The target is a DUF2188 domain-containing protein from Alphaproteobacteria.

Target sequence: MARALHIVINSMDRWWVDFEGRATGPFETIQQAAVEAQAIARVTARETGRIAEVLAPDASGKYWVVWTSARDGAPKALEFLTGQAA

Starting minibinder: MKKIKVKKSEDGNSAYVTDEDINGVLGGVKHGYASLKKISKKGIPIYEVNVLIKEDPDDEDDYSFKSFRFEIEEKDPVKAFRKALKKVEKKL

This is the structural model for those sequences.
């Protein structure tokens, strides 16, 4: 069963959550988009039984898994997005 | 380039490709994702294509991804994906 990837993405100067071709947004900040992406991913995991993940970029543009249902389903704080250029 | 199965949204403005299809094109990628979004409203479509490829495909504890972003002028989103993945292949 394929993992359900929820991607936090900047497009047209706004933040969006992309899930399998569906974009949720716009949001003004990456933090707002990431919080919503996590909420959506939890629903996806519960409704489909898939491993659901949220991917978000750091300040350099590199993407990371910032939340996964595979690790107890507990939400992980998105602290690395709040100024973690270091 | 191998066949790529692209899954389109119902409104046709976005699409995605799963990691099985990306692995088939790029080889050795265990976890990848590509999506596109139409960013133009007029004339020939311009698609923003984002491709995410796991940094270390053999290290299951590495949760980081390289990202590649392209803006591709193309009428067919499937062709836009193929062009983007071909560009990524050259960068790997």

All structures and binding changes here are computational predictions, not experimental observations.

## Step 1: position 52

Lysine in place of binder Leu52 is predicted to impair binding. Leucine, on strand 3, rests against target Tyr63, whereas the variant cannot be placed reliably on the target. A charge probably suits this nonpolar contact poorly. The starting design remains the parent, the best design so far.

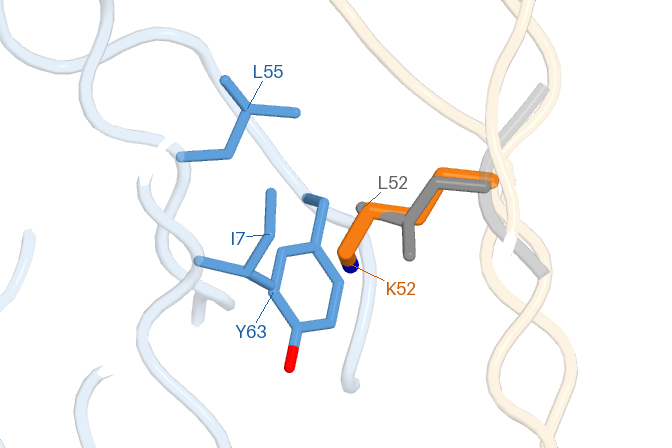
Lysine (orange) in place of Leu52 (gray), overlaid on the parent's pose, with target Ile7, Leu55 and Tyr63 (blue). Only one of the repeated predictions is pictured each time, with dashes for its possible hydrogen bonds; the text goes by what most predictions agree on, which may be fewer bonds.

## Step 2: positions 31, 56, 78

With lysine in place of His31, asparagine in place of Asp56 and alanine in place of Val78, computed binding stays about level. Neither the two loop positions nor position 78 in helix 2 touches the target steadily, before or after. The parent is kept.

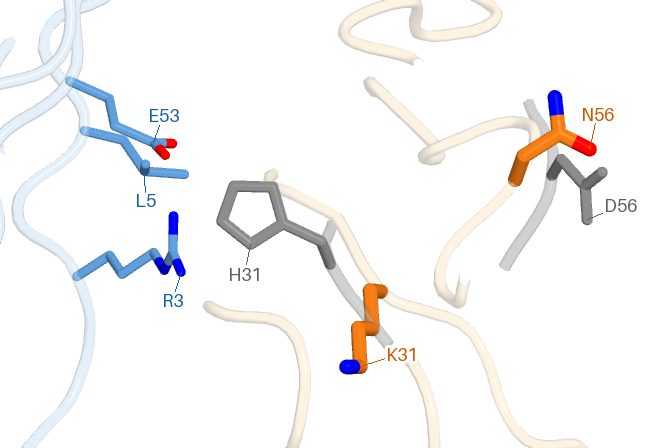
Lysine in place of His31 and asparagine in place of Asp56, with target Arg3, Leu5 and Glu53.

## Step 3: position 64

Tyrosine in place of Ser64, on strand 4, is expected to make little difference. Both residues lie against target Lys62 and Trp64, so the larger ring finds no new partner. Serine stays.

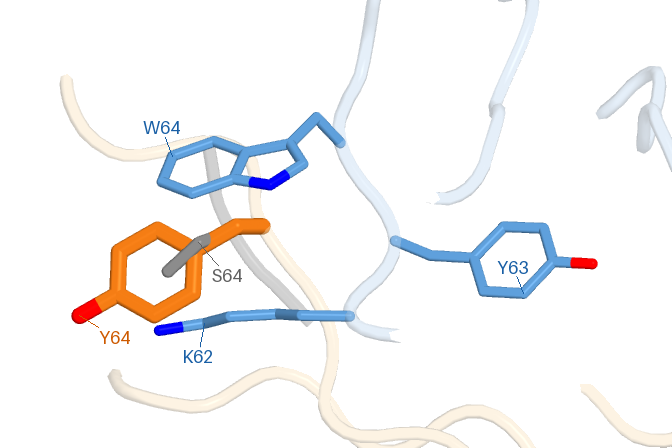
Tyrosine in place of Ser64, with target Lys62, Tyr63 and Trp64.

## Step 4: positions 33, 52

Asparagine in place of Tyr33 and glutamine in place of Leu52 are together expected to hurt, and are dropped. Tyr33, on strand 2, covers target Leu5 and Ile7 and hydrogen-bonds to target Asp18, while Leu52 meets target Tyr63. The variant's placement is uncertain, but polar amides plausibly replace these hydrophobic surfaces poorly.

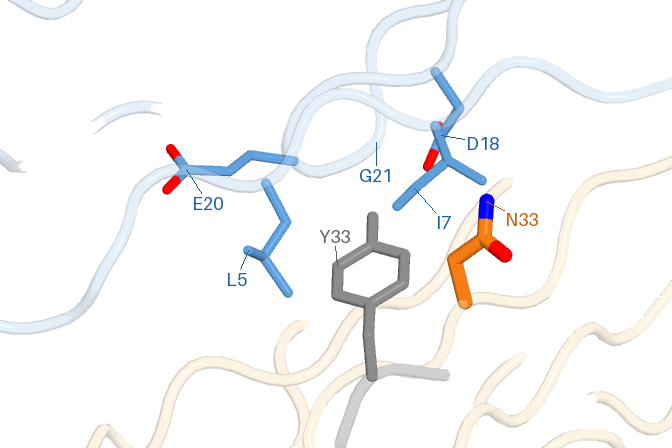
Asparagine in place of Tyr33, overlaid on the parent's pose, with target Leu5, Ile7 and Asp18.

## Step 5: position 31

With arginine in place of His31, computed binding goes up sharply. Histidine has no steady partner, but arginine reaches from this loop to form a salt bridge with target Glu53, and lies against target Arg3 despite their like charges. Binder Thr18, Asp19 and Glu20 also gain contacts with target Glu20, Leu5 and Ala2, respectively.

Lysine makes no such bridge in step 2, so arginine's reach and broad guanidinium group probably matter beyond charge alone. This variant becomes the parent.

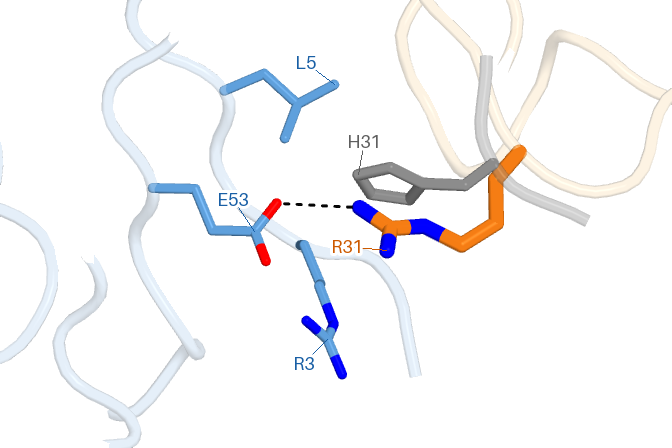
Arginine in place of His31, with target Arg3, Leu5 and Glu53.

## Step 6: positions 3, 31

Asparagine in place of Lys3 and alanine in place of Arg31, both in loops, are predicted to impair binding severely. No dependable pose emerges. Lys3 has no steady contact to lose, so suspicion falls on the missing bridge to target Glu53, though this step cannot separate the mutations. Neither is kept.

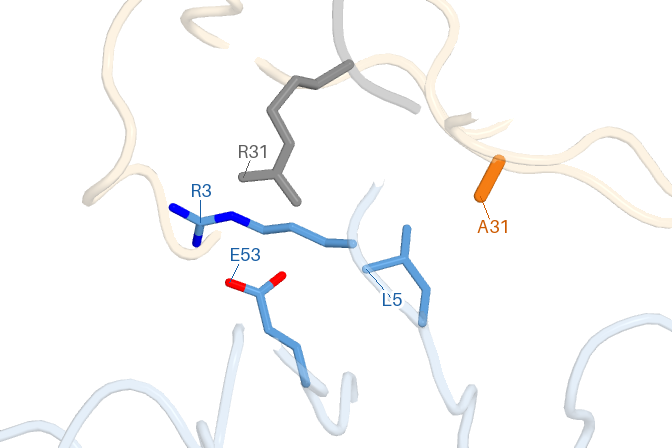
Alanine in place of Arg31, overlaid on the parent's pose, with target Arg3, Leu5 and Glu53.

## Step 7: positions 20, 33, 65

Valine in place of binder Glu20, arginine in place of Tyr33 and tyrosine in place of Phe65 are expected to hurt greatly. In the parent, Glu20 in helix 1 touches target Ala2, and Tyr33 spans target Leu5, Ile7 and Asp18. Phe65, on strand 4, meets target Leu55 and Tyr63, pairing backbones with the latter.

The variant's pose is unresolved. Adding charge or a hydroxyl to largely nonpolar contacts may be costly, but no single mutation can be blamed. The parent stands.

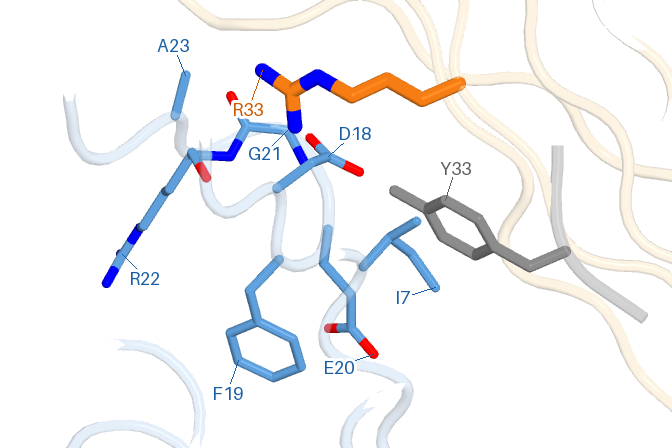
Arginine in place of Tyr33, overlaid on the parent's pose, with target Ile7, Asp18 and Glu20.

## Step 8: position 31

With valine in place of Arg31, computed binding goes down steeply. Short and uncharged, valine cannot bridge to target Glu53 and only grazes target Ile7. The binder shifts: its Asp19 leaves target Leu5, and its Tyr33 meets target Ile9 but loses hydrogen bonds to target Asp18 and Glu20. Arginine stays.

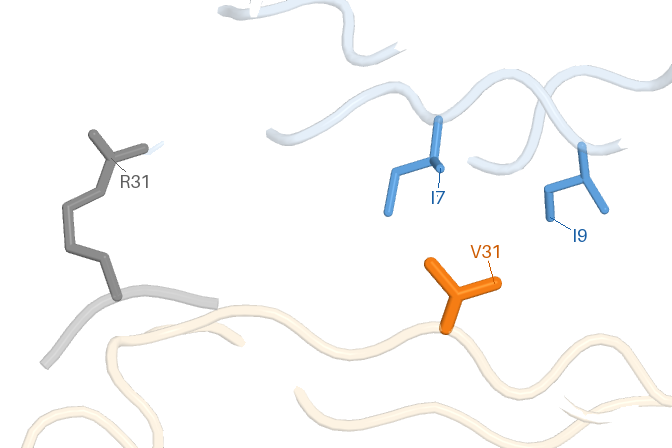
Valine in place of Arg31, the parent overlaid on the new pose, with target Ile7 and Ile9.

## Step 9: positions 35, 37, 41

Valine in place of Ser35, arginine in place of Lys37 and glutamate in place of Lys41 are predicted to improve binding. On strand 2, valine settles against target Asp18, which serine only brushes. Arg37, like the lysine, skims target Ser11 and Trp16, and loop position 41 remains without a steady partner. Closer packing at 35 may contribute, though its effect is not isolated. All three mutations enter the parent.

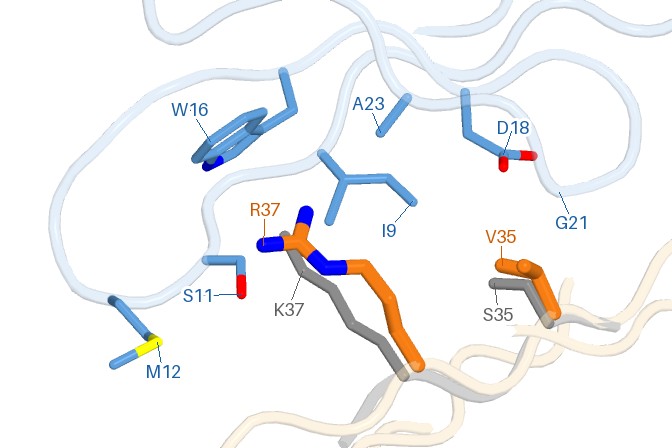
Valine in place of Ser35 and arginine in place of Lys37, with target Ser11, Trp16 and Asp18.

## Step 10: positions 31, 35, 47

Threonine in place of Arg31, aspartate in place of Val35 and arginine in place of Tyr47 are expected to hurt badly. Threonine touches target Leu5 but forms no salt bridge, and aspartate brings a probably repulsive charge near target Asp18. Position 47, on strand 3, has no steady contact either way. The pose shifts, taking binder Asp19 and Tyr33 off target Leu5. The set is discarded.

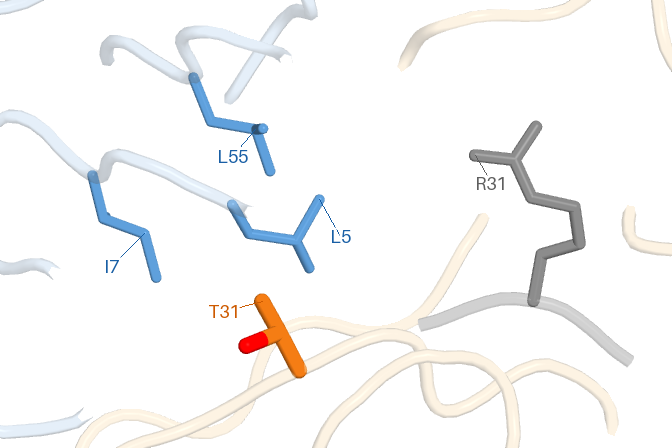
Threonine in place of Arg31, the parent overlaid on the new pose, with target Leu5, Ile7 and Leu55.

## Step 11: position 37

Serine in place of Arg37 leaves computed binding about the same. Glancing contacts with target Ser11, Trp16 and Ala23 disappear, as does binder Tyr16's contact with target Gly21, suggesting that they contribute little here. The parent retains arginine.

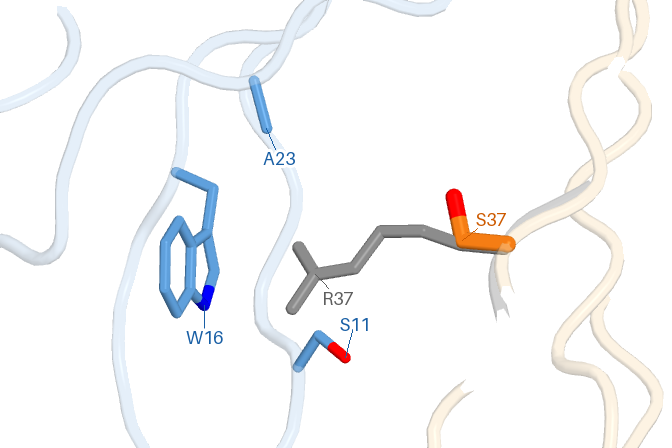
Serine in place of Arg37, with target Ser11, Trp16 and Ala23.

## Step 12: position 31

Alanine in place of Arg31, now alone, is predicted to impair binding greatly. Contacts with target Glu53 and Arg3 vanish, and binder Asp19 again leaves target Leu5. Removing arginine could therefore account for step 6, and its salt bridge seems to steady neighboring contacts too. The parent is unchanged.

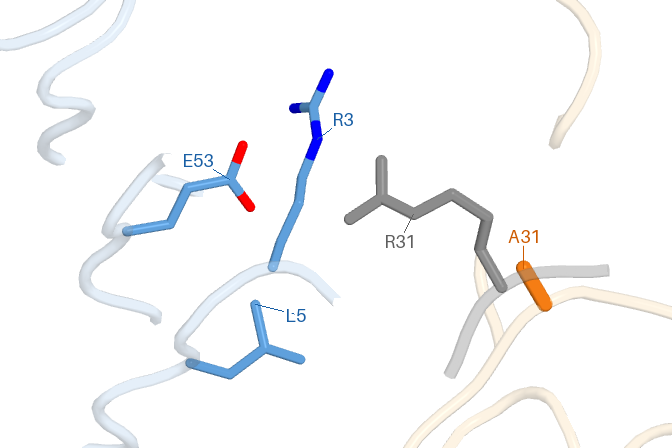
Alanine in place of Arg31, with target Arg3, Leu5 and Glu53.

## Step 13: positions 33, 35

With serine in place of Tyr33 and aspartate in place of Val35, computed binding goes down. Serine scarcely reaches target Leu5 and Ile7 and lacks tyrosine's hydrogen bonds, while aspartate gives up valine's contact with target Asp18. Binder Arg37 gains a salt bridge to that Asp18, and binder Arg69 a hydrogen bond to target Asn10's backbone, apparently without making up the loss. Both mutations are dropped.

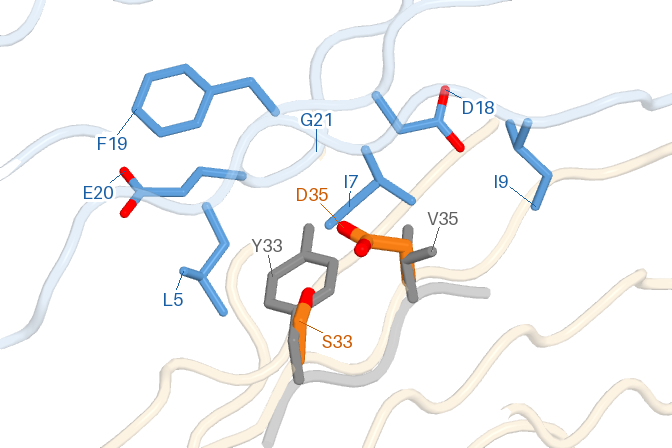
Serine in place of Tyr33 and aspartate in place of Val35, with target Leu5, Ile7 and Asp18.

## Step 14: positions 35, 78

Asparagine in place of Val35 and isoleucine in place of Val78 are expected to be roughly neutral. Asparagine only brushes target Ile9 and Asp18, and position 78 stays off the interface. New hydrogen bonds from binder Asp19 and Ser67 to the target backbone at Arg3 and Gly61 may offset the looser packing. The parent stands.

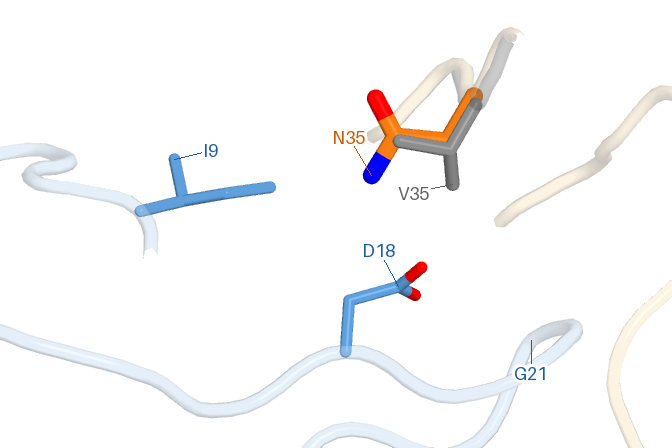
Asparagine in place of Val35, with target Ile9, Asp18 and Gly21.

## Step 15: positions 19, 20

In binder helix 1, methionine in place of Asp19 and glutamine in place of Glu20 are predicted to impair binding. Position 19 loses target Leu5, position 20 loosens from target Ala2, and binder Arg31 no longer rests against target Arg3. The acidic pair may help seat this region near that positive target residue, and it is retained.

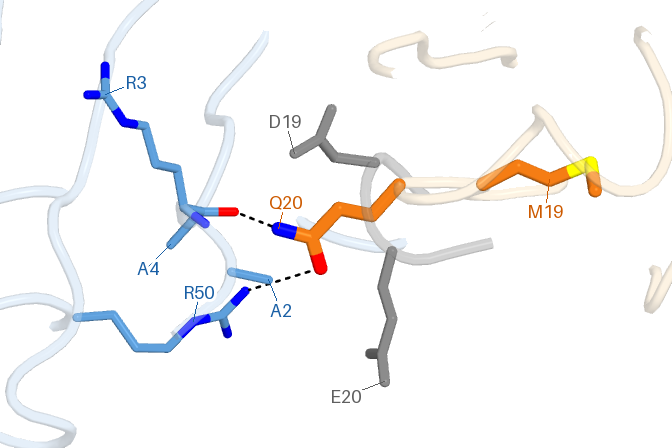
Methionine in place of Asp19 and glutamine in place of Glu20, the parent overlaid on the new pose, with target Ala2 and Arg3.

## Step 16: positions 4, 62

With leucine in place of Ile4 and asparagine in place of Asp62, computed binding goes up. Neither loop position touches the target steadily, before or after, so their own contacts offer no explanation. Binder Arg37 gains a salt bridge with target Asp18, possibly an indirect benefit. Both mutations are carried forward.

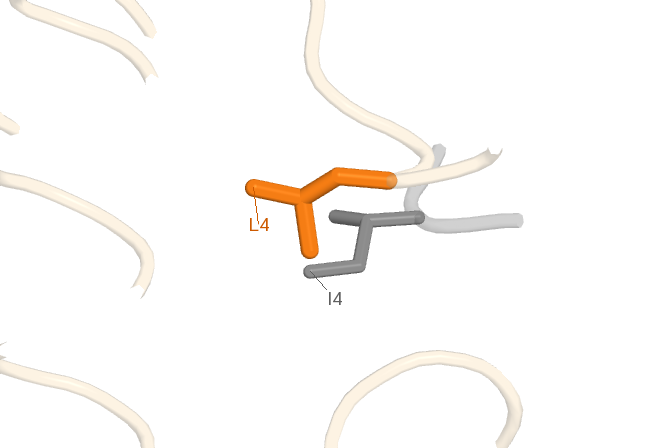
Leucine in place of Ile4, with no target residue near enough to draw.

## Step 17: positions 18, 31, 35

Asparagine in place of Thr18, alanine in place of Arg31 and glycine in place of Val35 are expected to hurt severely. Loop position 18 grazes target Glu20 either way. However, position 31 loses target Glu53, position 35 loses target Asp18, and binder Tyr33 loses its hydrogen bonds to target Asp18 and Glu20. Given step 12, removing arginine probably explains much of the decline. None is kept.

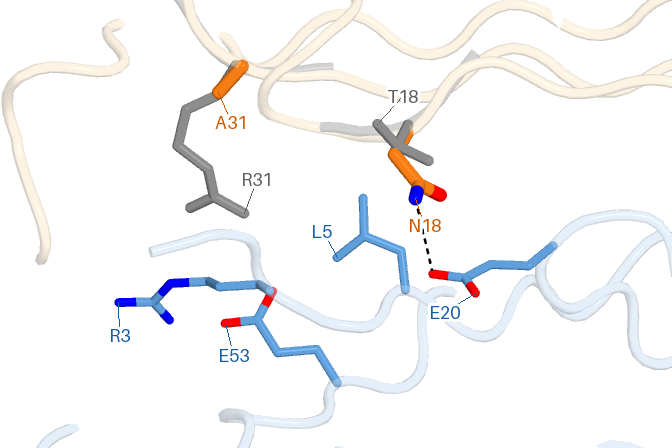
Alanine in place of Arg31 and asparagine in place of Thr18, with target Arg3, Glu20 and Glu53.

## What the target wants

The best design comes from step 16 and is predicted to bind far better than the start. It carries Leu4, Arg31, Val35, Arg37, Glu41 and Asn62.

Final sequence: MKKLKVKKSEDGNSAYVTDEDINGVLGGVKRGYAVLRKISEKGIPIYEVNVLIKEDPDDEDNYSFKSFRFEIEEKDPVKAFRKALKKVEKKL

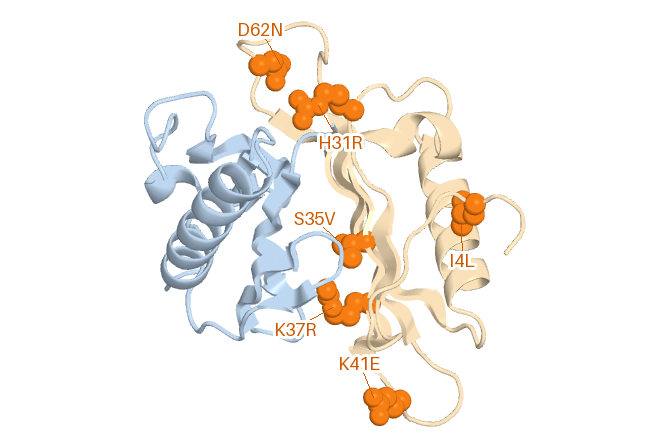
The final complex, with the target pale blue, the binder pale orange and side chains that differ from the start as orange spheres.

Above all, the predictions favor arginine at binder position 31, reaching target Glu53. They also favor hydrophobic leucine at 52, against target Ile7 and Tyr63. Tyrosine at 33 offers a ring for target Leu5 and Ile7 and a hydrogen bond for target Asp18, although it is only ever mutated alongside other residues.

Near target Asp18, compact, uncharged valine or asparagine suits position 35, and arginine at 37 can add a salt bridge. Binder Tyr63 and Phe65 pair backbones with target Val65 and Tyr63, while position 64 between them accepts serine or tyrosine.

The predictions disfavor short side chains at 31 and lysine at 52. With less certainty, because the mutations come in groups, they also argue against replacing Tyr33, putting a negative charge at 35, or neutralizing the binder's acidic pair at 19 and 20.